# Mutating a nanobody against a core-binding domain

## The starting design

The target is a core-binding (CB) domain-containing protein from Hyphomicrobiales, possibly just one domain of it. The binder is a nanobody. All structures and binding outcomes here come from computational prediction, not measurement.

Target: MNQLATLSIYPAPVLVTAAGERAAYRFLEFFTAQIRNPNTRRAYAEAVGDFCSWMEARGLPSIAAVGSIHIAAYVEELGHTHSAPTVKQRLAAIRMMFN

Starting nanobody: EVQLVESGGGLVQTGDSLRLSCAASGSFSSLYDMAWFRQAPGKQRELVARVLFADITDYADFAKVRFTISRDTAKQTVYLQMSSLRPEDTAVYYCAVKVAGTYYWGQGTQVTVSS

Here is the predicted structure of the unmutated complex.
């Protein structure tokens, strides 16, 4: 399936598509093809959606604009409301977005 | 801020169907985590269904067969199609969205199922 057809079947977040078609395709390929356990897929979907809404609240235009300082700030904020193991799991899911 | 407006509730008979709608508006352009909750008199508010990023869905056990959540991202609207309604489905149904870790709630729409 070409990248445009993949995007039309499995819509990616605007922040991912704004980083270009290749980034959107790699993101969707990972999410749809490699995460097979339903519970894991739901956990990743929740983590990804939360981080994307956090980025939008801070005016980031795409995942290409995300640097280590943004990830560090997000992780610090998560630590205020989540346990360390949960923060670690969320961070792991977010790092997969940048694979 | 996000504002949520629910509609579609009402009084129906056992076995009927209803479709609830929730339109979201506000300062955010994308909503990734949208949900329906319900609260029956004297009970705690409980999750009915949610739709996550990439349209991944999650249903409470009681809703898995009879209810379907869906979303129109262009309209920022989430729907709950309820089928084979029973008196125990009687509740106020609340739309919710989660943005940057914060839940935003609608005012609720009453669904009443008579026997």
């Amino acid at each position: 399936m070409n990248q445009l057809a993949t995007l039309s079947i499995y819509p990616a977040p605007v922040l991912v598509t704004a980083a270009g078609e290749r980034a959107a395709y790699r993101f969707l390929e990972f999410f749809t093809a490699q995460i097979r356990n339903p519970n894991t897929r739901r956990a990743y979907a929740e983590a990804v959606g939360d981080f994307c809404s956090w980025m939008e609240a801070r005016g980031l235009p795409s995942i290409a604009a995300v640097g280590s300082i943004h990830i560090a700030a997000y992780v610090e904020e998560l630590g205020h409301t989540h346990s360390a193991p949960t923060v670690k799991q969320r961070l792991a899911a977010i790092r997969m977005m940048f694979n | 801020e996000v504002q949520l407006v629910e509609s579609g509730g009402g009084l129906v008979q056992t076995g009927d169907s209803l479709r609830l709608s929730c339109a979201a508006s506000g300062s955010f352009s994308s909503l990734y985590d949208m949900a329906w909750f319900r609260q029956a008199p004297g009970k705690q508010r409980e999750l009915v269904a949610r739709v996550l990023f990439a349209d991944i869905t999650d249903y409470a056990d009681f809703a898995k067969v009879r209810f379907t959540i869906s979303r129109d991202t262009a309209k920022q609207t989430v729907y709950l199609q309820m089928s084979s309604l029973r008196p125990e489905d009687t509740a106020v149904y609340y739309c919710a969205v989660k943005v940057a870790g914060t839940y935003y709630w609608g005012q609720g729409t009453q669904v009443t199922v008579s026997s």

Numbering runs sequentially along each chain, without an antibody numbering scheme.

The nanobody rests its three binding loops on a mostly helical surface. In CDR1, Tyr32 lies across the target's Pro13, Gly49, Cys52 and Ser53 and hydrogen-bonds to its Glu56. In CDR2, Phe53 meets a nonpolar patch formed by the target's Pro13, Phe27, Phe31, Ala45 and Val48. The binder's Arg50 and Lys98 form salt bridges with the target's Glu46, while the CDR3 backbone hydrogen-bonds to the target's Asp50 and Ser53.

Each design is compared with the parent, meaning the best design so far.

## Serine 30 to leucine

Set against the parent, serine 30 to leucine is predicted to be equivalent. This CDR1 serine only grazes the target's Val14 and Glu56. Leucine rests against Val14, but the binder's Tyr32 loses its packing against Glu56, so gains and losses may cancel. Serine stays.

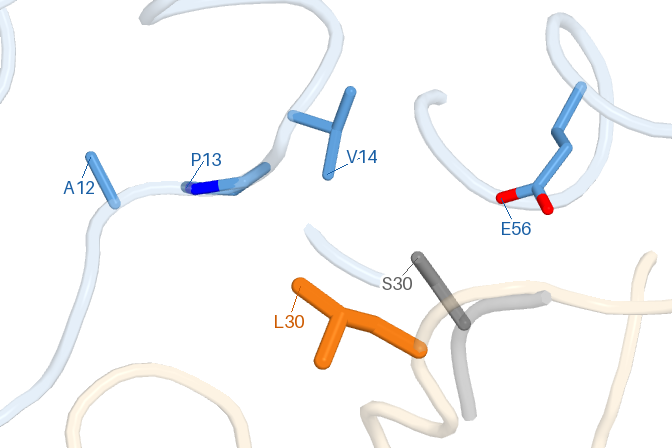
Serine 30 to leucine near the target's Val14 and Glu56, with the old side chain gray, the new one orange and target residues blue. Each close-up shows one of several predicted models, with close polar atoms joined by dashes; only those that persist from model to model count as bonds in the text.

## Phenylalanine 53 to aspartate

Phenylalanine 53 to aspartate appears to impair predicted binding severely. The CDR2 ring sits among the target's Pro13, Phe27, Phe31, Ala45 and Val48, and without it no reliable pose emerges. Burying a carboxylate among nonpolar groups means stripping away its water with little in return, which probably contributes. The parent stands.

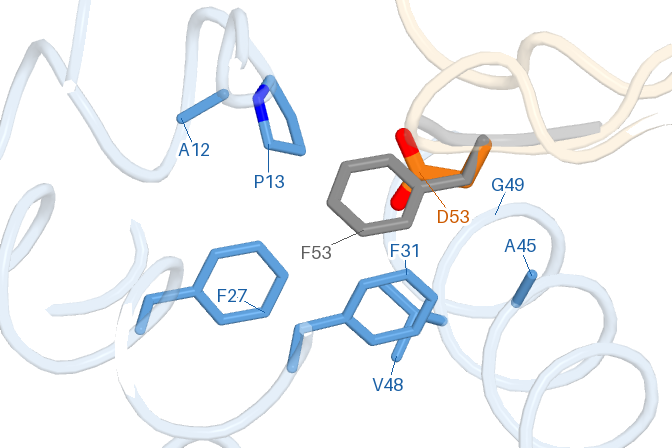
Phenylalanine 53 to aspartate, laid onto the parent's pose near the target's Phe27, Phe31 and Val48.

## Tyrosine 32 to isoleucine

According to the prediction, tyrosine 32 to isoleucine makes the binder no better or worse at holding the target. Isoleucine keeps CDR1 against the target's Pro13 and Gly49 but gives up Cys52, Ser53 and Glu56. A new backbone hydrogen bond from the binder's Ser29 to that glutamate may compensate. Tyrosine is retained.

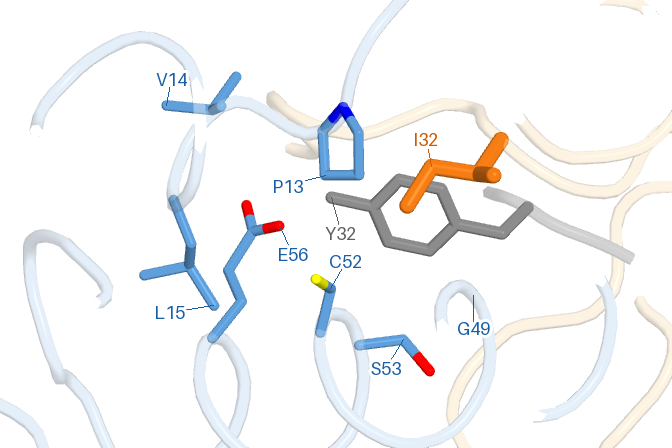
Tyrosine 32 to isoleucine beside the target's Pro13, Gly49, Cys52, Ser53 and Glu56.

## Serine 29 to asparagine, phenylalanine 53 to serine

With serine 29 to asparagine and phenylalanine 53 to serine, predicted affinity falls. The binder can no longer be placed with confidence. Its Ser29, in CDR1, only brushes the target's Glu56, so the likelier cause is a small polar residue leaving the nonpolar patch uncovered. Neither mutation is kept.

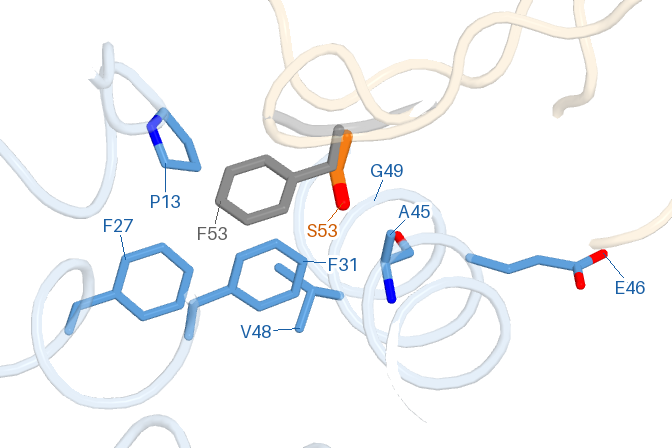
Phenylalanine 53 to serine, laid onto the parent's pose near the target's Pro13, Phe27 and Phe31.

## Alanine 100 to leucine

Compared with the parent, alanine 100 to leucine is predicted to bind better. The CDR3 alanine offers a backbone hydrogen bond to the target's Ser53, whereas leucine packs against that serine and the neighboring Trp54. The added nonpolar contact seems to outweigh the loss of that bond and of another between the binder's Gly101 and the target's Asp50. This design becomes the parent.

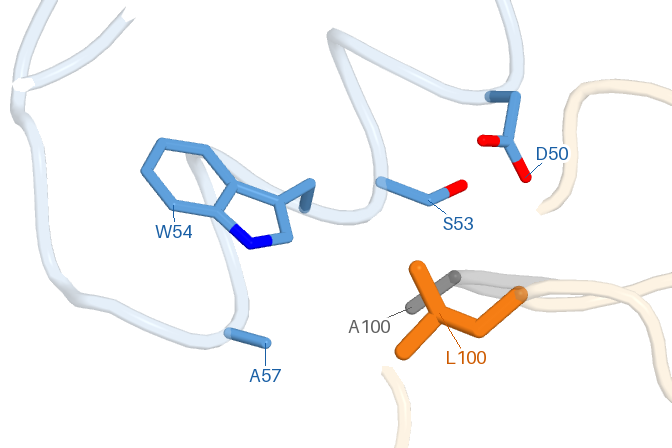
Alanine 100 to leucine beside the target's Ser53 and Trp54.

## Phenylalanine 53 to isoleucine, isoleucine 56 to threonine

Together, phenylalanine 53 to isoleucine and isoleucine 56 to threonine appear to weaken predicted binding greatly. No dependable pose remains. Isoleucine is greasy but may cover the patch less well than a flat ring, and threonine adds polarity where CDR2 meets the target's Arg41 and Ala45. Either could be responsible, and both are dropped.

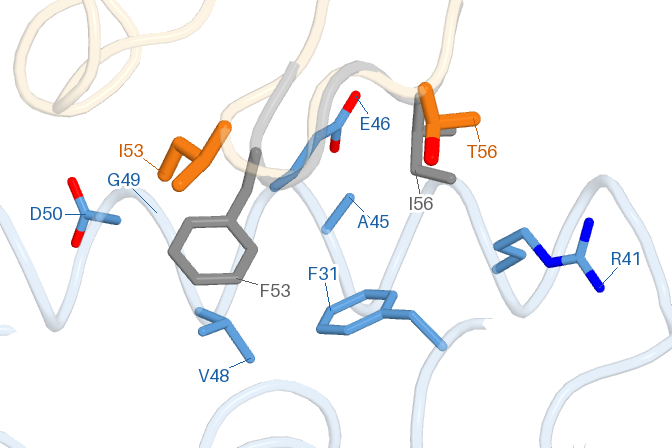
Phenylalanine 53 to isoleucine and isoleucine 56 to threonine, laid onto the parent's pose near the target's Phe31, Arg41 and Ala45.

## Aspartate 58 to glutamate

The prediction is that aspartate 58 to glutamate leaves the binder's grip about the same. In the parent, this CDR2 aspartate forms a salt bridge with the target's Arg42. The longer glutamate still touches Arg42 but loses the bridge and approaches the target's like-charged Glu46. The contacts do not explain why this costs nothing. Aspartate stays.

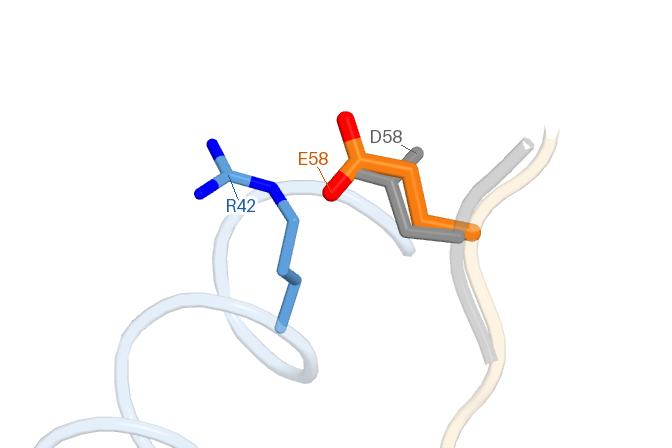
Aspartate 58 to glutamate beside the target's Arg42.

## Serine 29 to aspartate, alanine 54 to leucine

Through serine 29 to aspartate and alanine 54 to leucine, predicted affinity rises. In CDR2, alanine touches the target's Phe31, and leucine reaches its Leu28 as well. In CDR1, aspartate, like serine, hydrogen-bonds to the target's Glu56, here through the backbone, but puts like charges close together. Wider nonpolar coverage is a plausible explanation, though neither mutation is tested alone. Both enter the new parent.

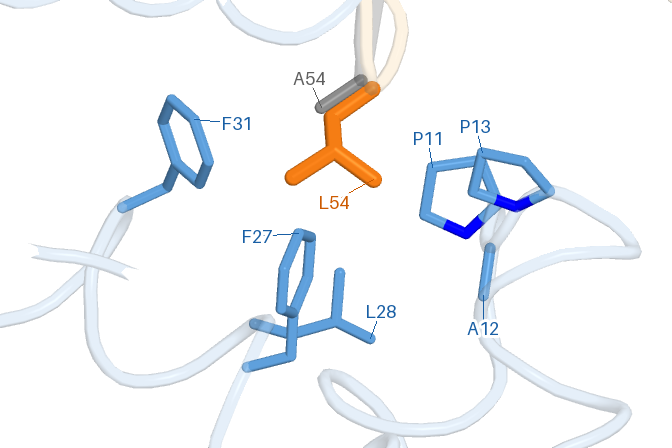
Alanine 54 to leucine beside the target's Phe27, Leu28 and Phe31.

## Valine 99 to glutamine

Relative to the parent, valine 99 to glutamine is computed to be equivalent. Either side chain at this CDR3 position only skims the target's Ser53, so there is probably little to gain or lose. The parent is unchanged.

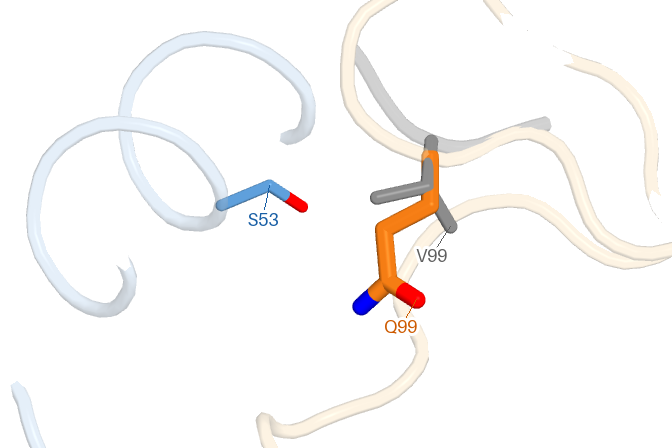
Valine 99 to glutamine near the target's Ser53.

## Aspartate 33 to asparagine, isoleucine 56 to valine, valine 99 to glutamine

Aspartate 33 to asparagine, isoleucine 56 to valine and valine 99 to glutamine together appear to improve predicted binding. The CDR1 aspartate sits near the target's Glu46, another negative charge. Neutral asparagine instead hydrogen-bonds to that residue's backbone and packs against it and the target's Gly49.

Valine keeps isoleucine's contacts with the target's Phe31, Arg41, Arg42 and Ala45, and glutamine, which made no difference alone, stays peripheral. Relief of charge repulsion is therefore the likeliest reason, though it is not isolated. All three are carried forward.

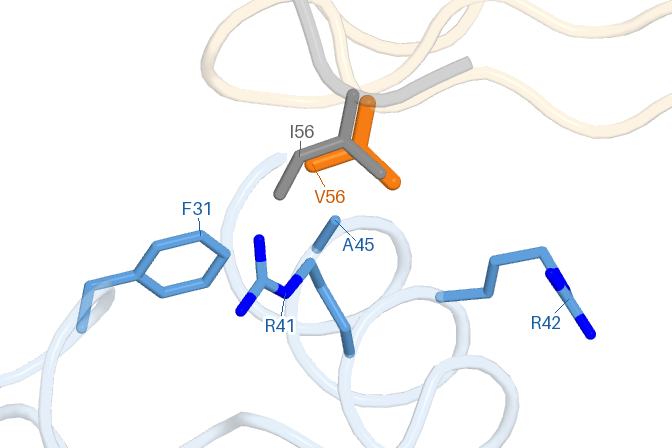
Isoleucine 56 to valine among the target's Phe31, Arg41, Arg42 and Ala45.

## Phenylalanine 53 to methionine, threonine 57 to aspartate

According to the prediction, phenylalanine 53 to methionine with threonine 57 to aspartate makes the binder worse at holding the target. Methionine preserves much of the ring's packing and reaches the target's Cys52, but loses its Val16 and Gly49. CDR1 also sheds contacts with the target's Glu56 and Ala57. The binder's position 57, in CDR2, hardly meets the target either way, so a poorer fit of the flexible methionine is the main suspect. Both are discarded.

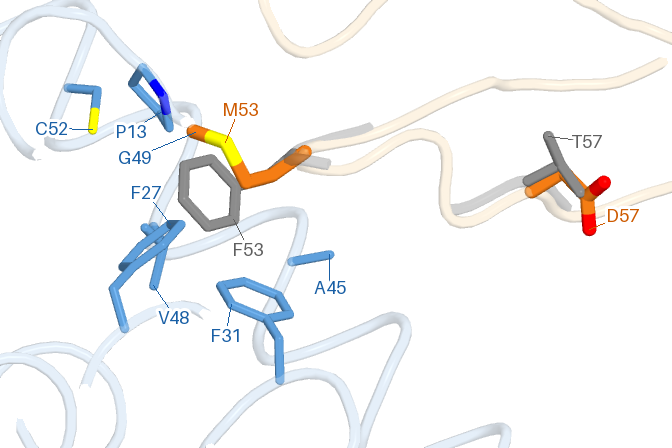
Phenylalanine 53 to methionine and threonine 57 to aspartate, with the target's Phe27, Phe31, Val48 and Cys52.

## Aspartate 29 to tyrosine

With aspartate 29 to tyrosine, predicted affinity holds steady. Tyrosine removes the like-charge pairing with the target's Glu56 and lies against its Glu56 and Ala57. However, the binder's Phe28 loses those same contacts, so one ring seems merely to replace another. Aspartate remains.

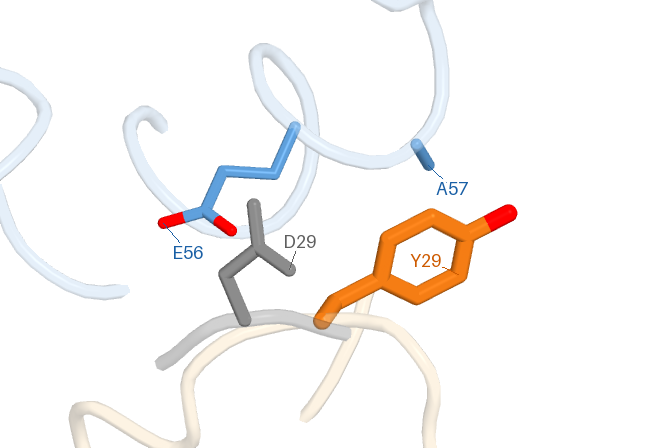
Aspartate 29 to tyrosine beside the target's Glu56 and Ala57.

## Asparagine 33 to serine, aspartate 58 to tyrosine

Against the parent, asparagine 33 to serine with aspartate 58 to tyrosine is predicted to be far worse. The shorter serine makes no lasting contact, giving up the target's Glu46 and Gly49. Tyrosine touches the target's Arg42 without a salt bridge. Glutamate lost that bridge harmlessly, which points toward position 33, although tyrosine's bulk could also matter. The parent stands.

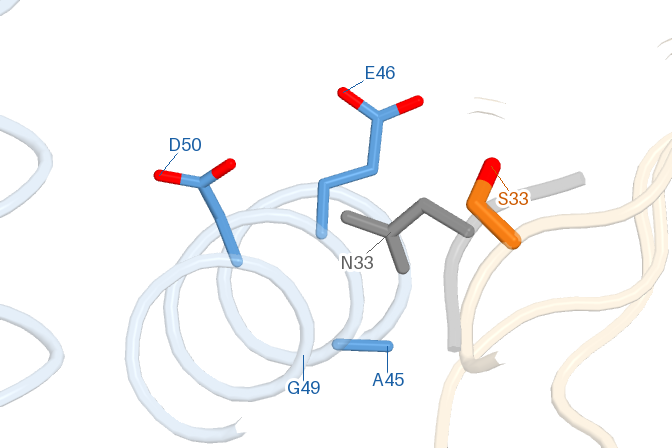
Asparagine 33 to serine near the target's Glu46 and Gly49.

## Phenylalanine 28 to tyrosine, lysine 98 to isoleucine, glycine 101 to alanine

Phenylalanine 28 to tyrosine, lysine 98 to isoleucine and glycine 101 to alanine appear to damage predicted binding badly. The pose becomes uncertain. Isoleucine cannot replace the CDR3 lysine's salt bridge to the target's Glu46, and alanine may strain the backbone that bonds to its Asp50. Tyrosine adds a hydroxyl to the CDR1 ring lying on the target's Glu56 and Ala57. These effects cannot be separated, and no mutation is kept.

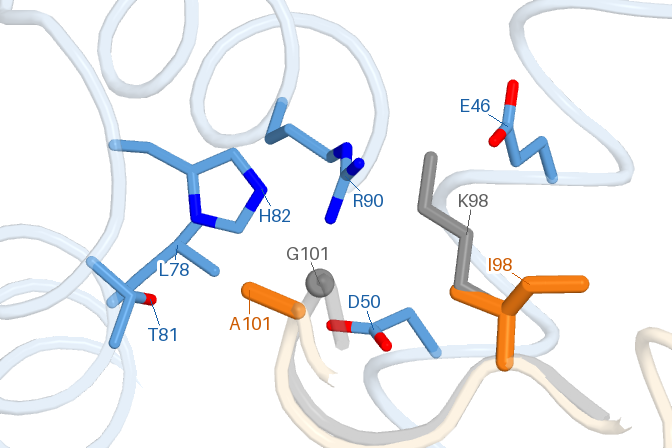
Glycine 101 to alanine and lysine 98 to isoleucine, laid onto the parent's pose near the target's Glu46, Asp50 and Arg90.

## Tyrosine 32 to phenylalanine, arginine 50 to histidine, leucine 54 to glutamate

The prediction has tyrosine 32 to phenylalanine, arginine 50 to histidine and leucine 54 to glutamate making the binder much worse at holding the target. No convincing pose is found. Phenylalanine cannot hydrogen-bond to the target's Glu56, but isoleucine was tolerated without that bond. Likelier causes lie in CDR2: histidine probably forfeits the salt bridge to the target's Glu46, and glutamate brings charge to its nonpolar Ala12, Leu28 and Phe31. All are dropped.

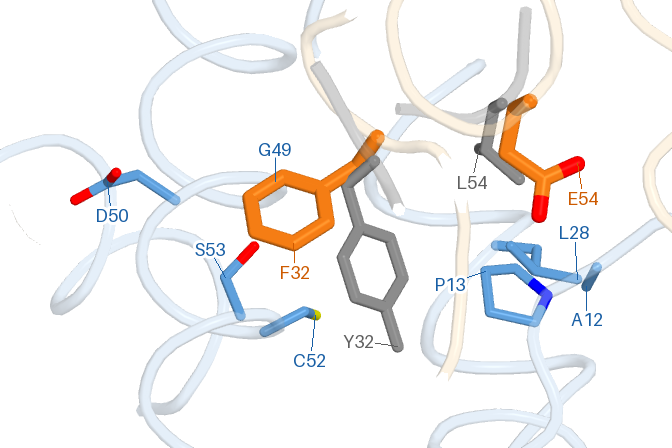
Tyrosine 32 to phenylalanine and leucine 54 to glutamate, laid onto the parent's pose near the target's Ala12, Pro13, Leu28 and Gly49.

## Phenylalanine 28 to tyrosine, aspartate 29 to alanine, asparagine 33 to arginine

With phenylalanine 28 to tyrosine, aspartate 29 to alanine and asparagine 33 to arginine, predicted affinity falls steeply. This altered CDR1 yields no trustworthy pose. Arginine complements the target's Glu46 in charge but may be too long for asparagine's place beside the helix. Tyrosine 28 also featured in an earlier steep loss, so it too is suspect. The parent is retained.

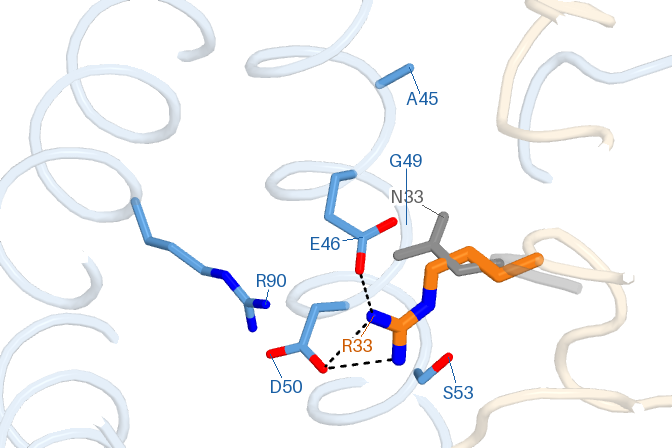
Asparagine 33 to arginine, laid onto the parent's pose near the target's Glu46, Gly49 and Asp50.

## Aspartate 29 to threonine, glycine 101 to proline

Beside the parent, aspartate 29 to threonine with glycine 101 to proline is computed to bind far worse. Threonine scarcely reaches the target's Glu56. Proline, which is rigid and lacks a backbone NH, loses glycine's hydrogen bond to the target's Asp50. The binder's Lys98 gains a salt bridge to Asp50, but its Phe28 loses packing and its Asn33 a hydrogen bond. A distorted CDR3 may be shifting the whole interface. Neither mutation is kept.

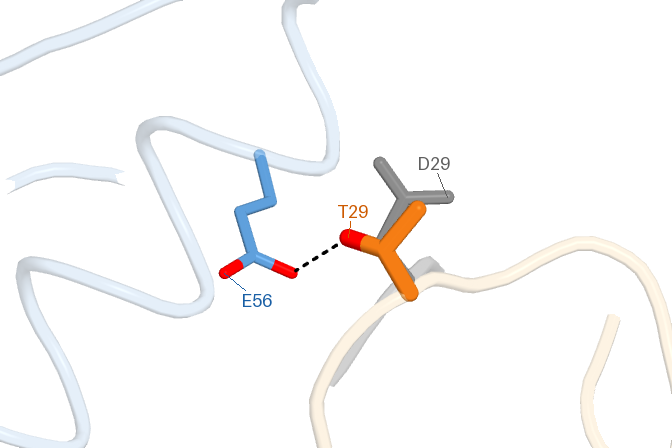
Aspartate 29 to threonine near the target's Glu56.

## The final design

The best design carries Asp29, Asn33, Leu54, Val56, Gln99 and Leu100. It is predicted to bind far better than the start, with moderate confidence in the modelled interface.

Final nanobody: EVQLVESGGGLVQTGDSLRLSCAASGSFDSLYNMAWFRQAPGKQRELVARVLFLDVTDYADFAKVRFTISRDTAKQTVYLQMSSLRPEDTAVYYCAVKQLGTYYWGQGTQVTVSS

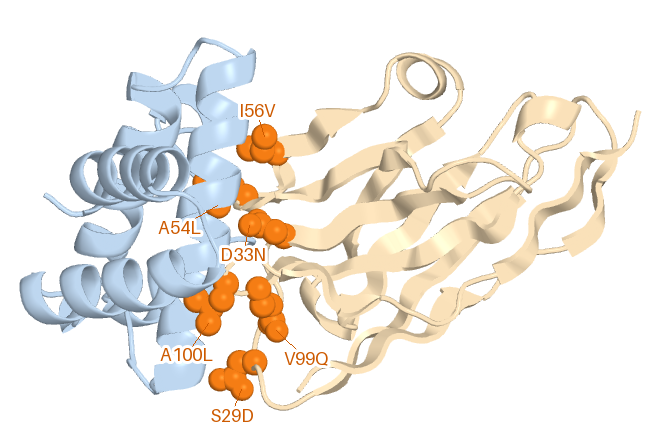
The final complex, with the target pale blue, the binder pale orange and side chains that differ from the start as orange spheres.

## What this target wants from a binder

Above all, the predictions favor phenylalanine at binder position 53, covering the patch around the target's Phe27, Phe31 and Val48. Every design replacing it fares worse, although only aspartate is tested alone. Nonpolar neighbors, Leu54 and Val56, extend that coverage. Leucine at binder position 100, which finishes against the target's Trp54 and Tyr74, is the one gain traced to a single mutation.

Around the target's Glu46, the predictions favor a neutral amide at binder position 33, with the positive Arg50 and Lys98 retained. They also favor the binder's Gly101, whose backbone bonds to the target's Asp50. These preferences rest on combined mutations and are less certain.

Binder positions 29, 30, 32, 58 and 99 each tolerate at least one substitution. The features to avoid, on these predictions, are charge or small polar residues on the nonpolar patch, lost hydrogen bonds and salt bridges at the target's Glu46, and replacements for glycine that may constrain CDR3.